An aspartate on one of the target's helices sat at the heart of this binding site, with the antibody's third heavy-chain loop gathered around it. The target was an HTH (helix-turn-helix) domain-containing protein from Natrialbaceae, and the binder was an antibody Fv. Every structure and effect described here was computed, and none was measured.

Target sequence: MSDRTRDDETKQFNQEYTDDDFLKAIRECPVASTGEIADAVGCYRKTVLARLGKLEEQGEVGHKKVSGKAKVWYIDDG

Starting design: VH: EVQLVQSGAEVKKPGASVKVSCKASGYNITFGSTHWVRQAPGQGLEWIGGIVIFLDDTVYRRKFQGRVTMTADTSTSTVYMELSSLRSEDTAVYYCARISYDYDQTVWGQGTLVTVSS VL: DVQVTQSPSSLSASVGDRVTITCRSSQSVLDDYGVNVLSWYLHKPGKAPQLLIYEGSNRASGVPDRFSGSGSGTDFTLTISSLQPEDFATYYCMQDRYTPYTFGQGTKVEIK

Modelled complex:
Amino acid sequence: MSDRTRDDETKQFNQEYTDDDFLKAIRECPVASTGEIADAVGCYRKTVLARLGKLEEQGEVGHKKVSGKAKVWYIDDG
Amino acid sequence: EVQLVQSGAEVKKPGASVKVSCKASGYNITFGSTHWVRQAPGQGLEWIGGIVIFLDDTVYRRKFQGRVTMTADTSTSTVYMELSSLRSEDTAVYYCARISYDYDQTVWGQGTLVTVSS
Amino acid sequence: DVQVTQSPSSLSASVGDRVTITCRSSQSVLDDYGVNVLSWYLHKPGKAPQLLIYEGSNRASGVPDRFSGSGSGTDFTLTISSLQPEDFATYYCMQDRYTPYTFGQGTKVEIK
Repeated sequence: MSDRTRDDETKQFNQEYTDDDFLKAIRECPVASTGEIADAVGCYRKTVLARLGKLEEQGEVGHKKVSGKAKVWYIDDG
Repeated sequence: EVQLVQSGAEVKKPGASVKVSCKASGYNITFGSTHWVRQAPGQGLEWIGGIVIFLDDTVYRRKFQGRVTMTADTSTSTVYMELSSLRSEDTAVYYCARISYDYDQTVWGQGTLVTVSS
Repeated sequence: DVQVTQSPSSLSASVGDRVTITCRSSQSVLDDYGVNVLSWYLHKPGKAPQLLIYEGSNRASGVPDRFSGSGSGTDFTLTISSLQPEDFATYYCMQDRYTPYTFGQGTKVEIK
């Protein structure tokens, strides 16, 4: 896990996310819904969808639709 | 429902420290961020810093670096902001806020007046 | 630091007036994913700030339809289509794309 407490004025609090941040959120959040991941990481839902969508295309994660437009994410390490 | 309840008003002398608490209910603070914002008399809102407990990530505004510490106690669902070496210009109302990026569930504490006077 | 400048600093208006407040950021707040990382807040003395608009144009839950946000990148506008008695307050825009997060200086909306 990366440590994001470094004191760098140019570092964006809600823009300096790694793929591992999202994978950690999927593993550790109770439900791992898109919204729960967004709040855990500190970024907007659209950012979560874009980053997880890319990881899904790469085969690293998957999702289930649980009701309406709500998605729950899981690690897909085949 | 989601609430943030802050500790009560403080009166301090210059050079002292103050530690303001922010107790959360209705959500798990581990999976959210907590930010601190202040407003000095006659002034606008000023962001002090924030903590994302899940990522162990803390960022402070540079003018406060070295004087501010933000910590959390997940067992009591409480986030703290401690400001040291107080000056008269630190007199302000201090707010904690949960910024939610899931359907705009952002909530603010009621504010804590900190008065620094000789 | 990203500077955020509001205009006007204050205004006087009557109930029913259309009010427009602008917010200009010294750097674009449009992120790499197409999100305008800018919010609008309402603040009354003795109360906590209240989120009105997030992501530049989305109304927060429970915020009346008379509040709308528009703009992208560096230029943003908050519009109150028909001012109500409870809308007399100070309004702030805030960017949270870059640390430190910065607020505009505030716009005080006063009853005429």

Binder residues carry H: for the heavy chain or L: for the light chain, and target residues have no prefix. Numbering is sequential along each chain and follows no antibody convention.

That aspartate was D39, which H:R98, H:S100 and the backbone of CDR-H3 engaged in the starting model. CDR-H1 and CDR-H2 lay against a neighbouring surface that included A25, P30, A40 and V41. The light chain covered the region from Y44 to A50, and both chains met at the loop residue F13. Each variant was built on the best design so far and compared with it.

With H:F31->V + H:G32->R, predicted affinity decreased. In CDR-H1, H:F31 had rested against E28, C29, P30 and A40, while H:G32 only grazed D39 and A40. The variant could not be placed reliably on the target, so its contacts were unknown. Either losing the ring or crowding a long side chain in beside it may have hurt.

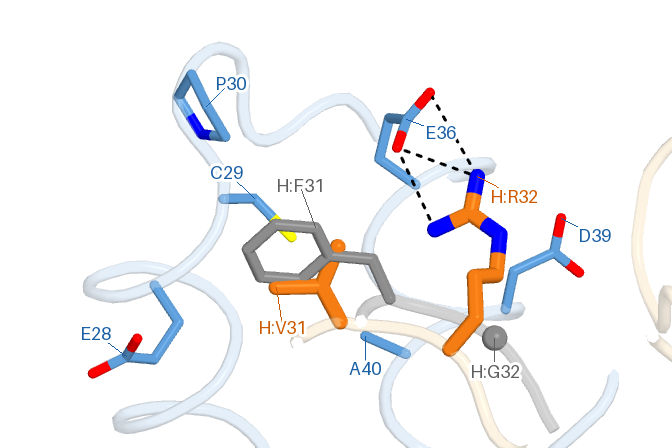
H:F31->V + H:G32->R near E28, P30, D39 and A40, with old side chains in gray, new ones in orange and target residues in blue. In every panel, a dashed line is a polar contact in that particular model; only those that persist from model to model count as bonds in the text.

H:G32->E + L:Y101->F was expected to be a much weaker binder. L:Y101, in CDR-L3, had been at the edge of F13, and no dependable model of the new complex emerged. A glutamate at H:32 would bring negative charge close to D39, which makes repulsion plausible, although the light-chain swap could not be cleared of blame.

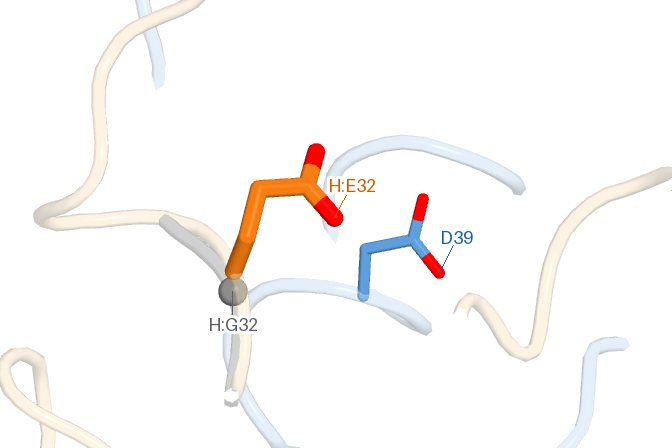
H:G32->E beside the target's D39.

Predicted affinity fell with H:L55->E + L:Y98->T. H:L55 in CDR-H2 had lain against D21 and V41, whereas L:Y98 in CDR-L3 only brushed Q12. The new binding geometry was uncertain. A carboxylate would seem a poor match for an acid and a nonpolar valine, but the swaps were not tested separately.

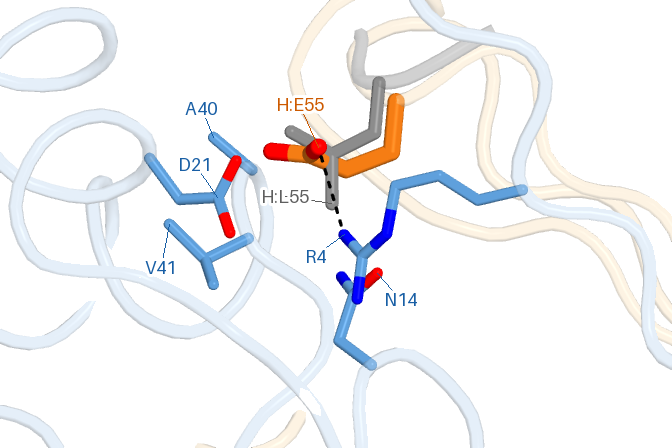
H:L55->E with the target's D21, A40 and V41.

H:F54->Y + L:G34->Q brought a large decrease in predicted affinity. H:F54 in CDR-H2 had covered the helical residues K24, A25, E28 and A40, and L:G34 in CDR-L1 had just reached K46. With no trustworthy structure, the cause stayed open. There may have been no room for the added hydroxyl, or the light-chain loop may have needed glycine's backbone freedom.

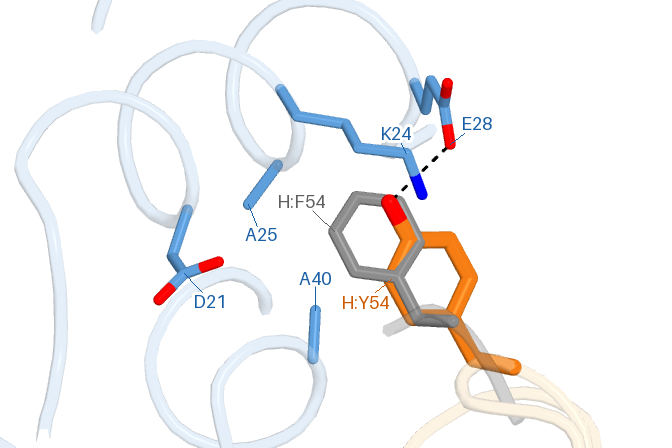
H:F54->Y among the target's K24, A25, E28 and A40.

H:F54->L was expected to be a stronger binder and became the best design so far. Leucine reached K24, A25, E28 and A40 just as phenylalanine had, although the backbone hydrogen bond to K24 disappeared. The contacts alone did not explain the gain. Perhaps a smaller, branched side chain fitted these helices more comfortably than a rigid ring.

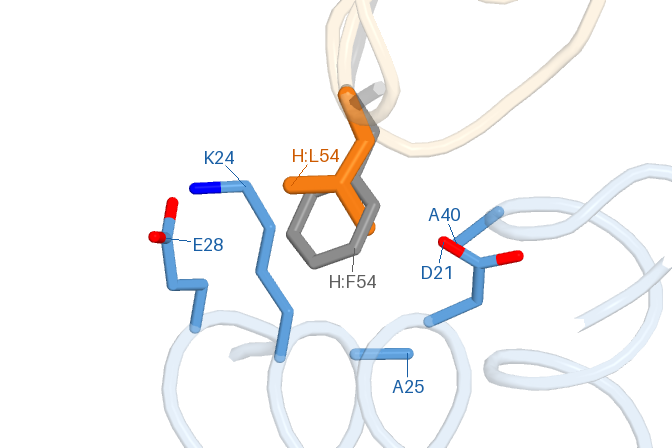
H:F54->L among the target's K24, A25, E28 and A40.

With H:S33->T + H:D57->R, predicted affinity increased, and both swaps were carried forward. H:D57 in CDR-H2, originally paired with R4, had by now formed a salt bridge with R6 and leaned on F13. Arginine bridged to the helical D21 instead. In CDR-H1, H:T33 extended serine's faint contact with D39 to V41 and G42. An ion pair with a helix may be a steadier anchor than one near the target's N-terminus, but either swap could have contributed.

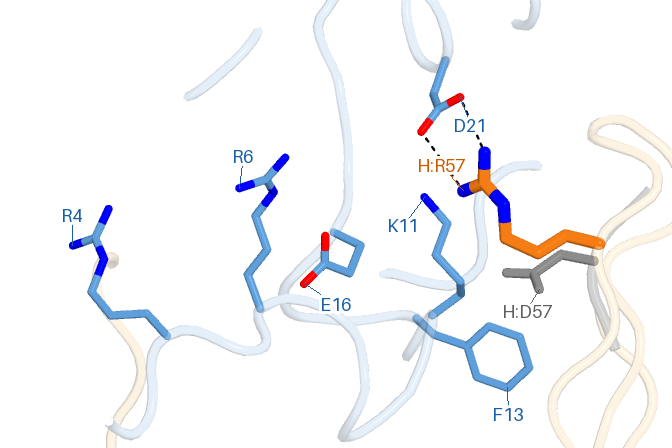
H:D57->R with the target's R4, R6, F13 and D21.

H:Y101->F left predicted affinity about the same and was not kept. Either ring at this CDR-H3 position lay across A38, G42, C43 and Y44, and the backbone hydrogen bond to D39 persisted. The tyrosine hydroxyl therefore appeared to add little.

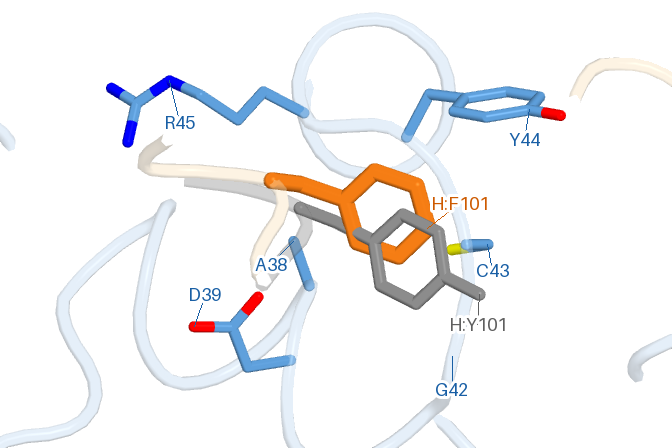
H:Y101->F against the target's A38, D39, G42, C43 and Y44.

H:G32->S + H:G50->W was expected to bind about as well as the best design so far, which stayed in place. Serine, like glycine, skimmed D39 and A40. In CDR-H2, H:G50 had hardly reached F13, whereas tryptophan pressed against Q15 and G42, and L:D96 now met Y44. However, H:H35 and H:V52 lost F13, and H:L54 lost A40. The large ring seemed to trade existing contacts for new ones.

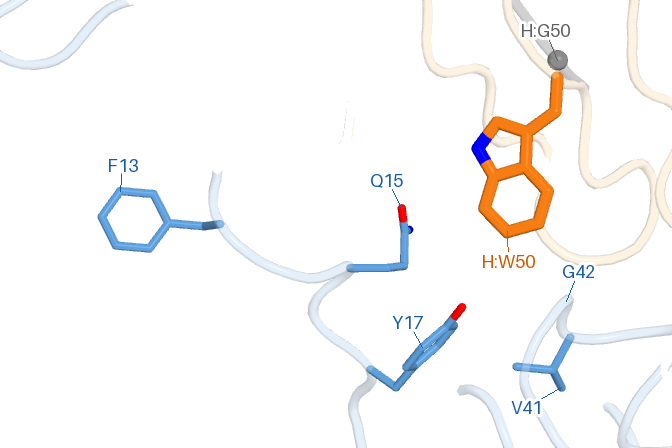
H:G50->W with the target's F13, Q15 and G42.

For H:F31->Y + H:V52->K, predicted affinity was essentially unchanged, and neither swap was retained. Tyrosine kept C29, P30 and the backbone hydrogen bond with A40, but no longer nestled against E28 or A40. Lysine, in CDR-H2, gave up valine's contact with F13, stayed on V41 and hydrogen-bonded to its backbone. The binder shifted, bringing L:Y98 to N14 while parting H:H35 from F13 and H:L54 from K24 and A40. Gains and losses may have cancelled.

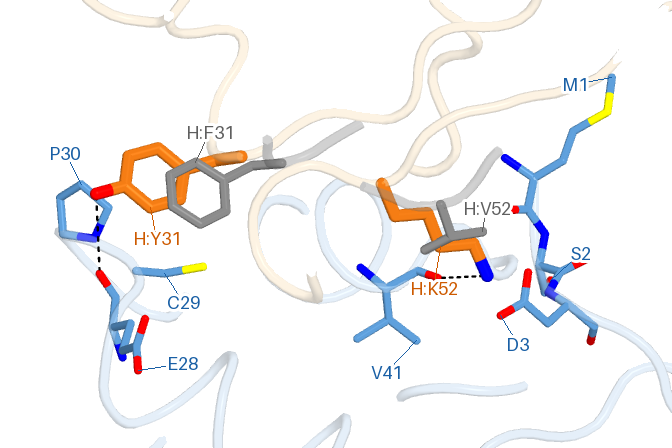
H:F31->Y + H:V52->K with the target's E28, C29, P30 and V41.

L:D31->N made no appreciable difference to predicted affinity and was set aside. Both side chains at this CDR-L1 position only grazed T47, suggesting that charge mattered little at this edge of the site. Elsewhere, H:H35 slipped off F13 without an evident cost.

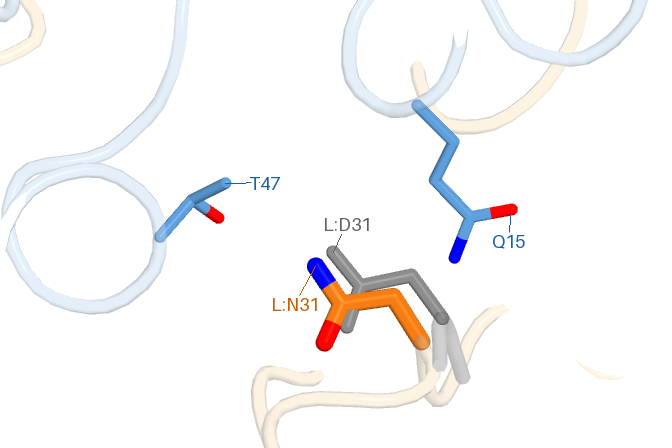
L:D31->N near the target's Q15 and T47.

H:S100->D + H:Y101->N was expected to be a weaker binder. H:S100 had hydrogen-bonded to D39, and aspartate replaced that bond with a close approach between negative charges. Asparagine kept the backbone bond to D39, added one from its side chain and touched R45, but lost the ring's coverage of A38, G42, C43 and Y44. H:D102 also left G35. Repulsion, lost packing or both probably outweighed the new bond.

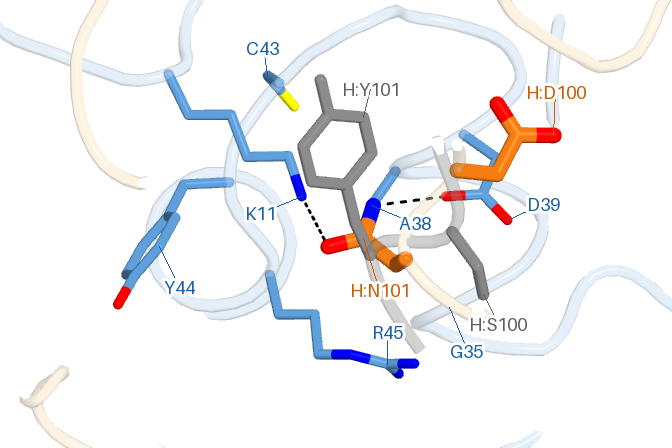
H:S100->D + H:Y101->N around the target's A38, D39, Y44 and R45.

With H:G32->S alone, predicted affinity held roughly steady, so glycine stayed. Serine again made only glancing contact with D39 and A40. The binder moved, and the backbone hydrogen bonds from H:F31 to A40 and from H:D102 to D39 were lost. The contacts did not reveal why this cost so little.

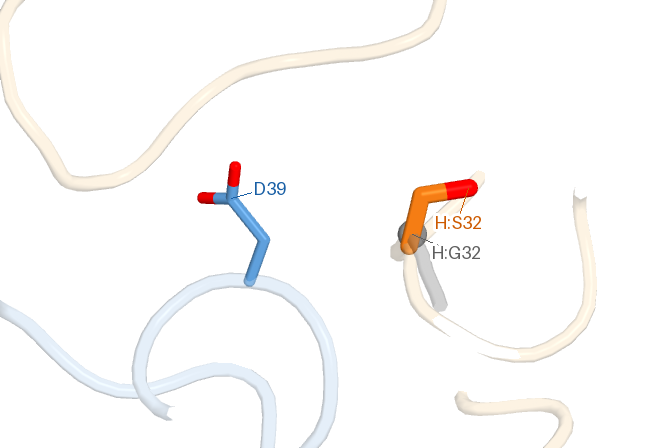
H:G32->S beside the target's D39.

Predicted affinity decreased sharply with H:F31->S + H:D56->G. Serine merely brushed E36, D39 and A40, giving up both the ring's seat on E28, C29, P30 and A40 and the backbone bond with A40. H:D102 also lost its backbone bond to D39. Position H:56 in CDR-H2 had no lasting target contact before or after, so suspicion fell on H:31, although glycine can also loosen a loop.

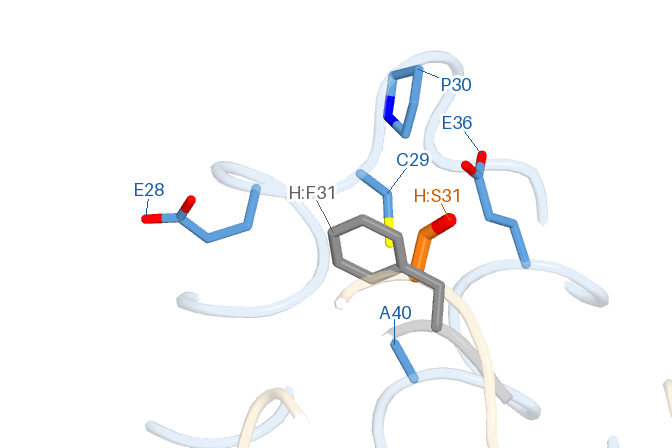
H:F31->S with the target's E28, C29, P30, E36 and A40.

H:F31->S by itself was expected to be a much weaker binder, showing that this swap sufficed for a large loss. The same packing and backbone bond with A40 vanished, this time without the change at H:D102. A broad ring can bury the nonpolar surfaces of proline and alanine, which a small, polar serine presumably left uncovered.

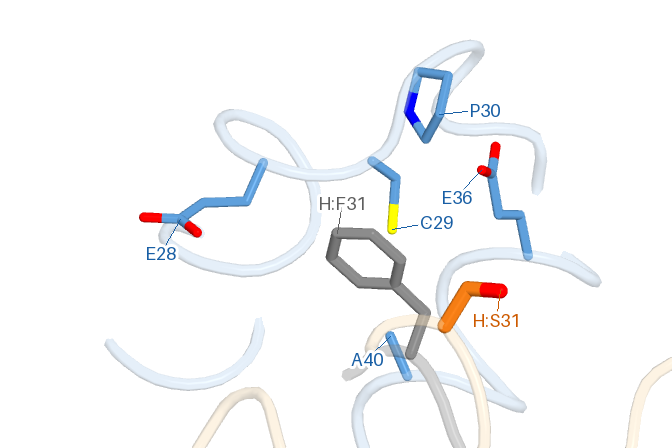
H:F31->S near the target's E28, C29, P30, E36 and A40.

H:L55->F + L:V35->I lowered predicted affinity. Phenylalanine kept D21 and V41 and added K24, and H:V52 picked up N14, but H:L54 lost A40. In CDR-L1, valine had rested on Y44 and K46, whereas isoleucine found no stable contact. Both swaps added bulk where the fit may already have been snug, and their effects could not be separated.

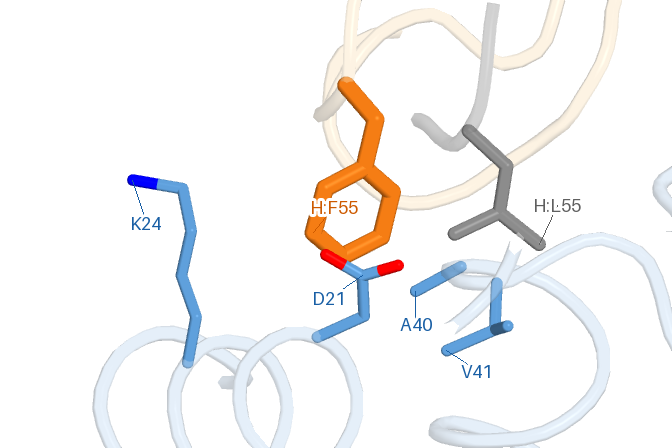
H:L55->F with the target's D21, K24, A40 and V41.

H:Y101->F + H:D102->V was expected to be a comparable binder and was not adopted. Phenylalanine again preserved the tyrosine's contacts. Next to it in CDR-H3, valine stayed on G35 but lost the salt bridge with R45 and the backbone bond to D39. Since H:Y101->F had been neutral alone, H:D102 appeared replaceable. Its attraction to R45 may have been offset by the nearby negative charge of D39.

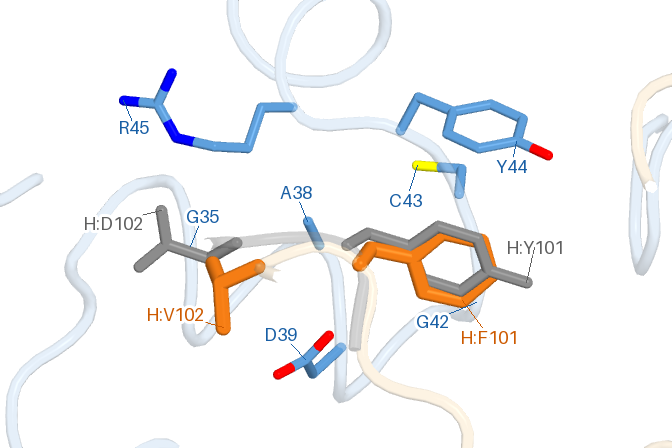
H:Y101->F + H:D102->V with the target's G35, D39, Y44 and R45.

With H:G32->Y + L:V37->A, predicted affinity increased, and the variant became the best design so far. Tyrosine settled against D39, which glycine had scarcely reached, while the smaller alanine in CDR-L1 still touched Y44. H:R98 lost its salt bridge with D39, and H:L54 lost A40. An uncharged ring may have filled spare space beside D39, or alanine may have eased the fit around Y44. Neither swap was tested alone.

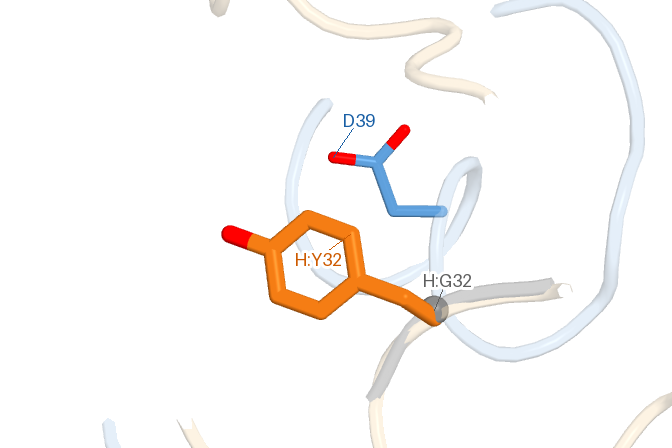
H:G32->Y beside the target's D39.

H:F31->E + L:Y33->F was expected to be a weaker binder. Glutamate retained P30 and the backbone bond with A40 but lost the rest of the ring's packing. In CDR-L1, phenylalanine held T47 and A50 but let go of K46. A new hydrogen bond from H:Y101 to the backbone of G42 did not compensate. Reduced coverage and an acid near E28 were plausible causes, though the light-chain swap may have shared the cost.

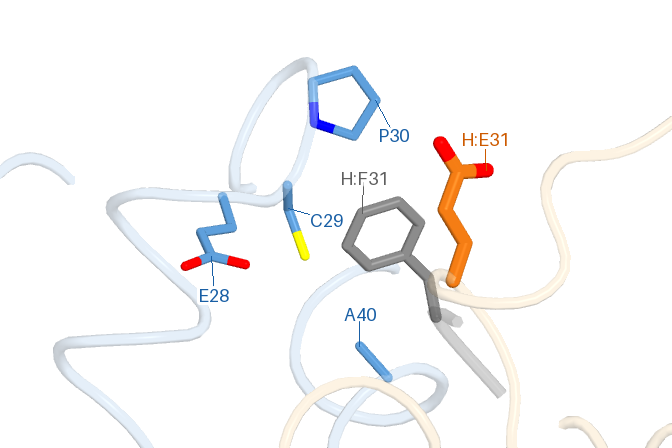
H:F31->E with the target's E28, C29, P30 and A40.

The best design overall carried H:G32->Y + H:S33->T + H:F54->L + H:D57->R + L:V37->A. It was expected to be a much stronger binder than the starting design, and its interface was modelled with confidence.

Final design: VH: EVQLVQSGAEVKKPGASVKVSCKASGYNITFYTTHWVRQAPGQGLEWIGGIVILLDRTVYRRKFQGRVTMTADTSTSTVYMELSSLRSEDTAVYYCARISYDYDQTVWGQGTLVTVSS VL: DVQVTQSPSSLSASVGDRVTITCRSSQSVLDDYGVNALSWYLHKPGKAPQLLIYEGSNRASGVPDRFSGSGSGTDFTLTISSLQPEDFATYYCMQDRYTPYTFGQGTKVEIK

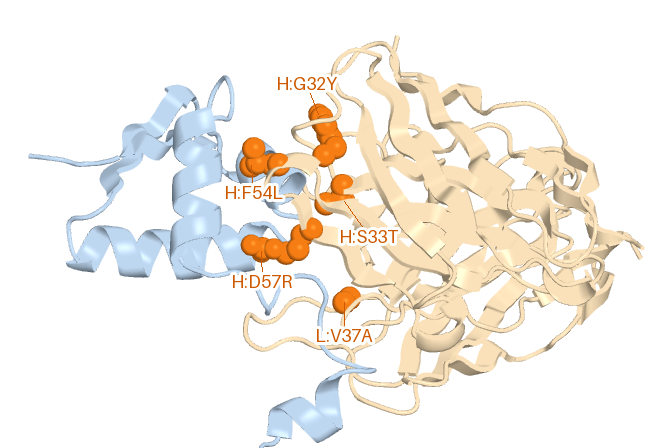
The whole final complex, with the target in pale blue, the binder in pale orange and side chains that differ from the start as orange spheres.

Against this target, the predictions most clearly favored an aromatic ring at H:31, over C29 and P30. Phenylalanine served well, tyrosine was tolerated in a paired swap, and serine was very costly. On the adjoining helices they preferred leucine to phenylalanine at H:54, with another leucine at H:55 against D21 and V41. Arginine at H:57, facing D21, was favored together with threonine at H:33, as was tyrosine at H:32 together with alanine at L:37.

Around D39, the favored arrangement used uncharged partners: serine at H:100 and backbone hydrogen bonds from H:33 and CDR-H3. Position H:101 suited either tyrosine or phenylalanine, while the salt bridge from H:102 to R45 appeared optional. In the final model, H:H35, H:V52, H:V59 and CDR-L3 surrounded F13, and L:Y33, L:V35 and L:A37 helped cover the stretch from Y44 to A50.

The predictions argued against adding acids near this target's own acids. Every variant that put one at H:31, H:32, H:55 or H:100 lost predicted affinity, although each carried another swap too. Variants with extra bulk at H:54, H:55 or L:35 also fared poorly, with the same caveat. Overall, the predictions favored well-fitted nonpolar packing, hydrogen-bond donors around D39 and a positive charge toward D21.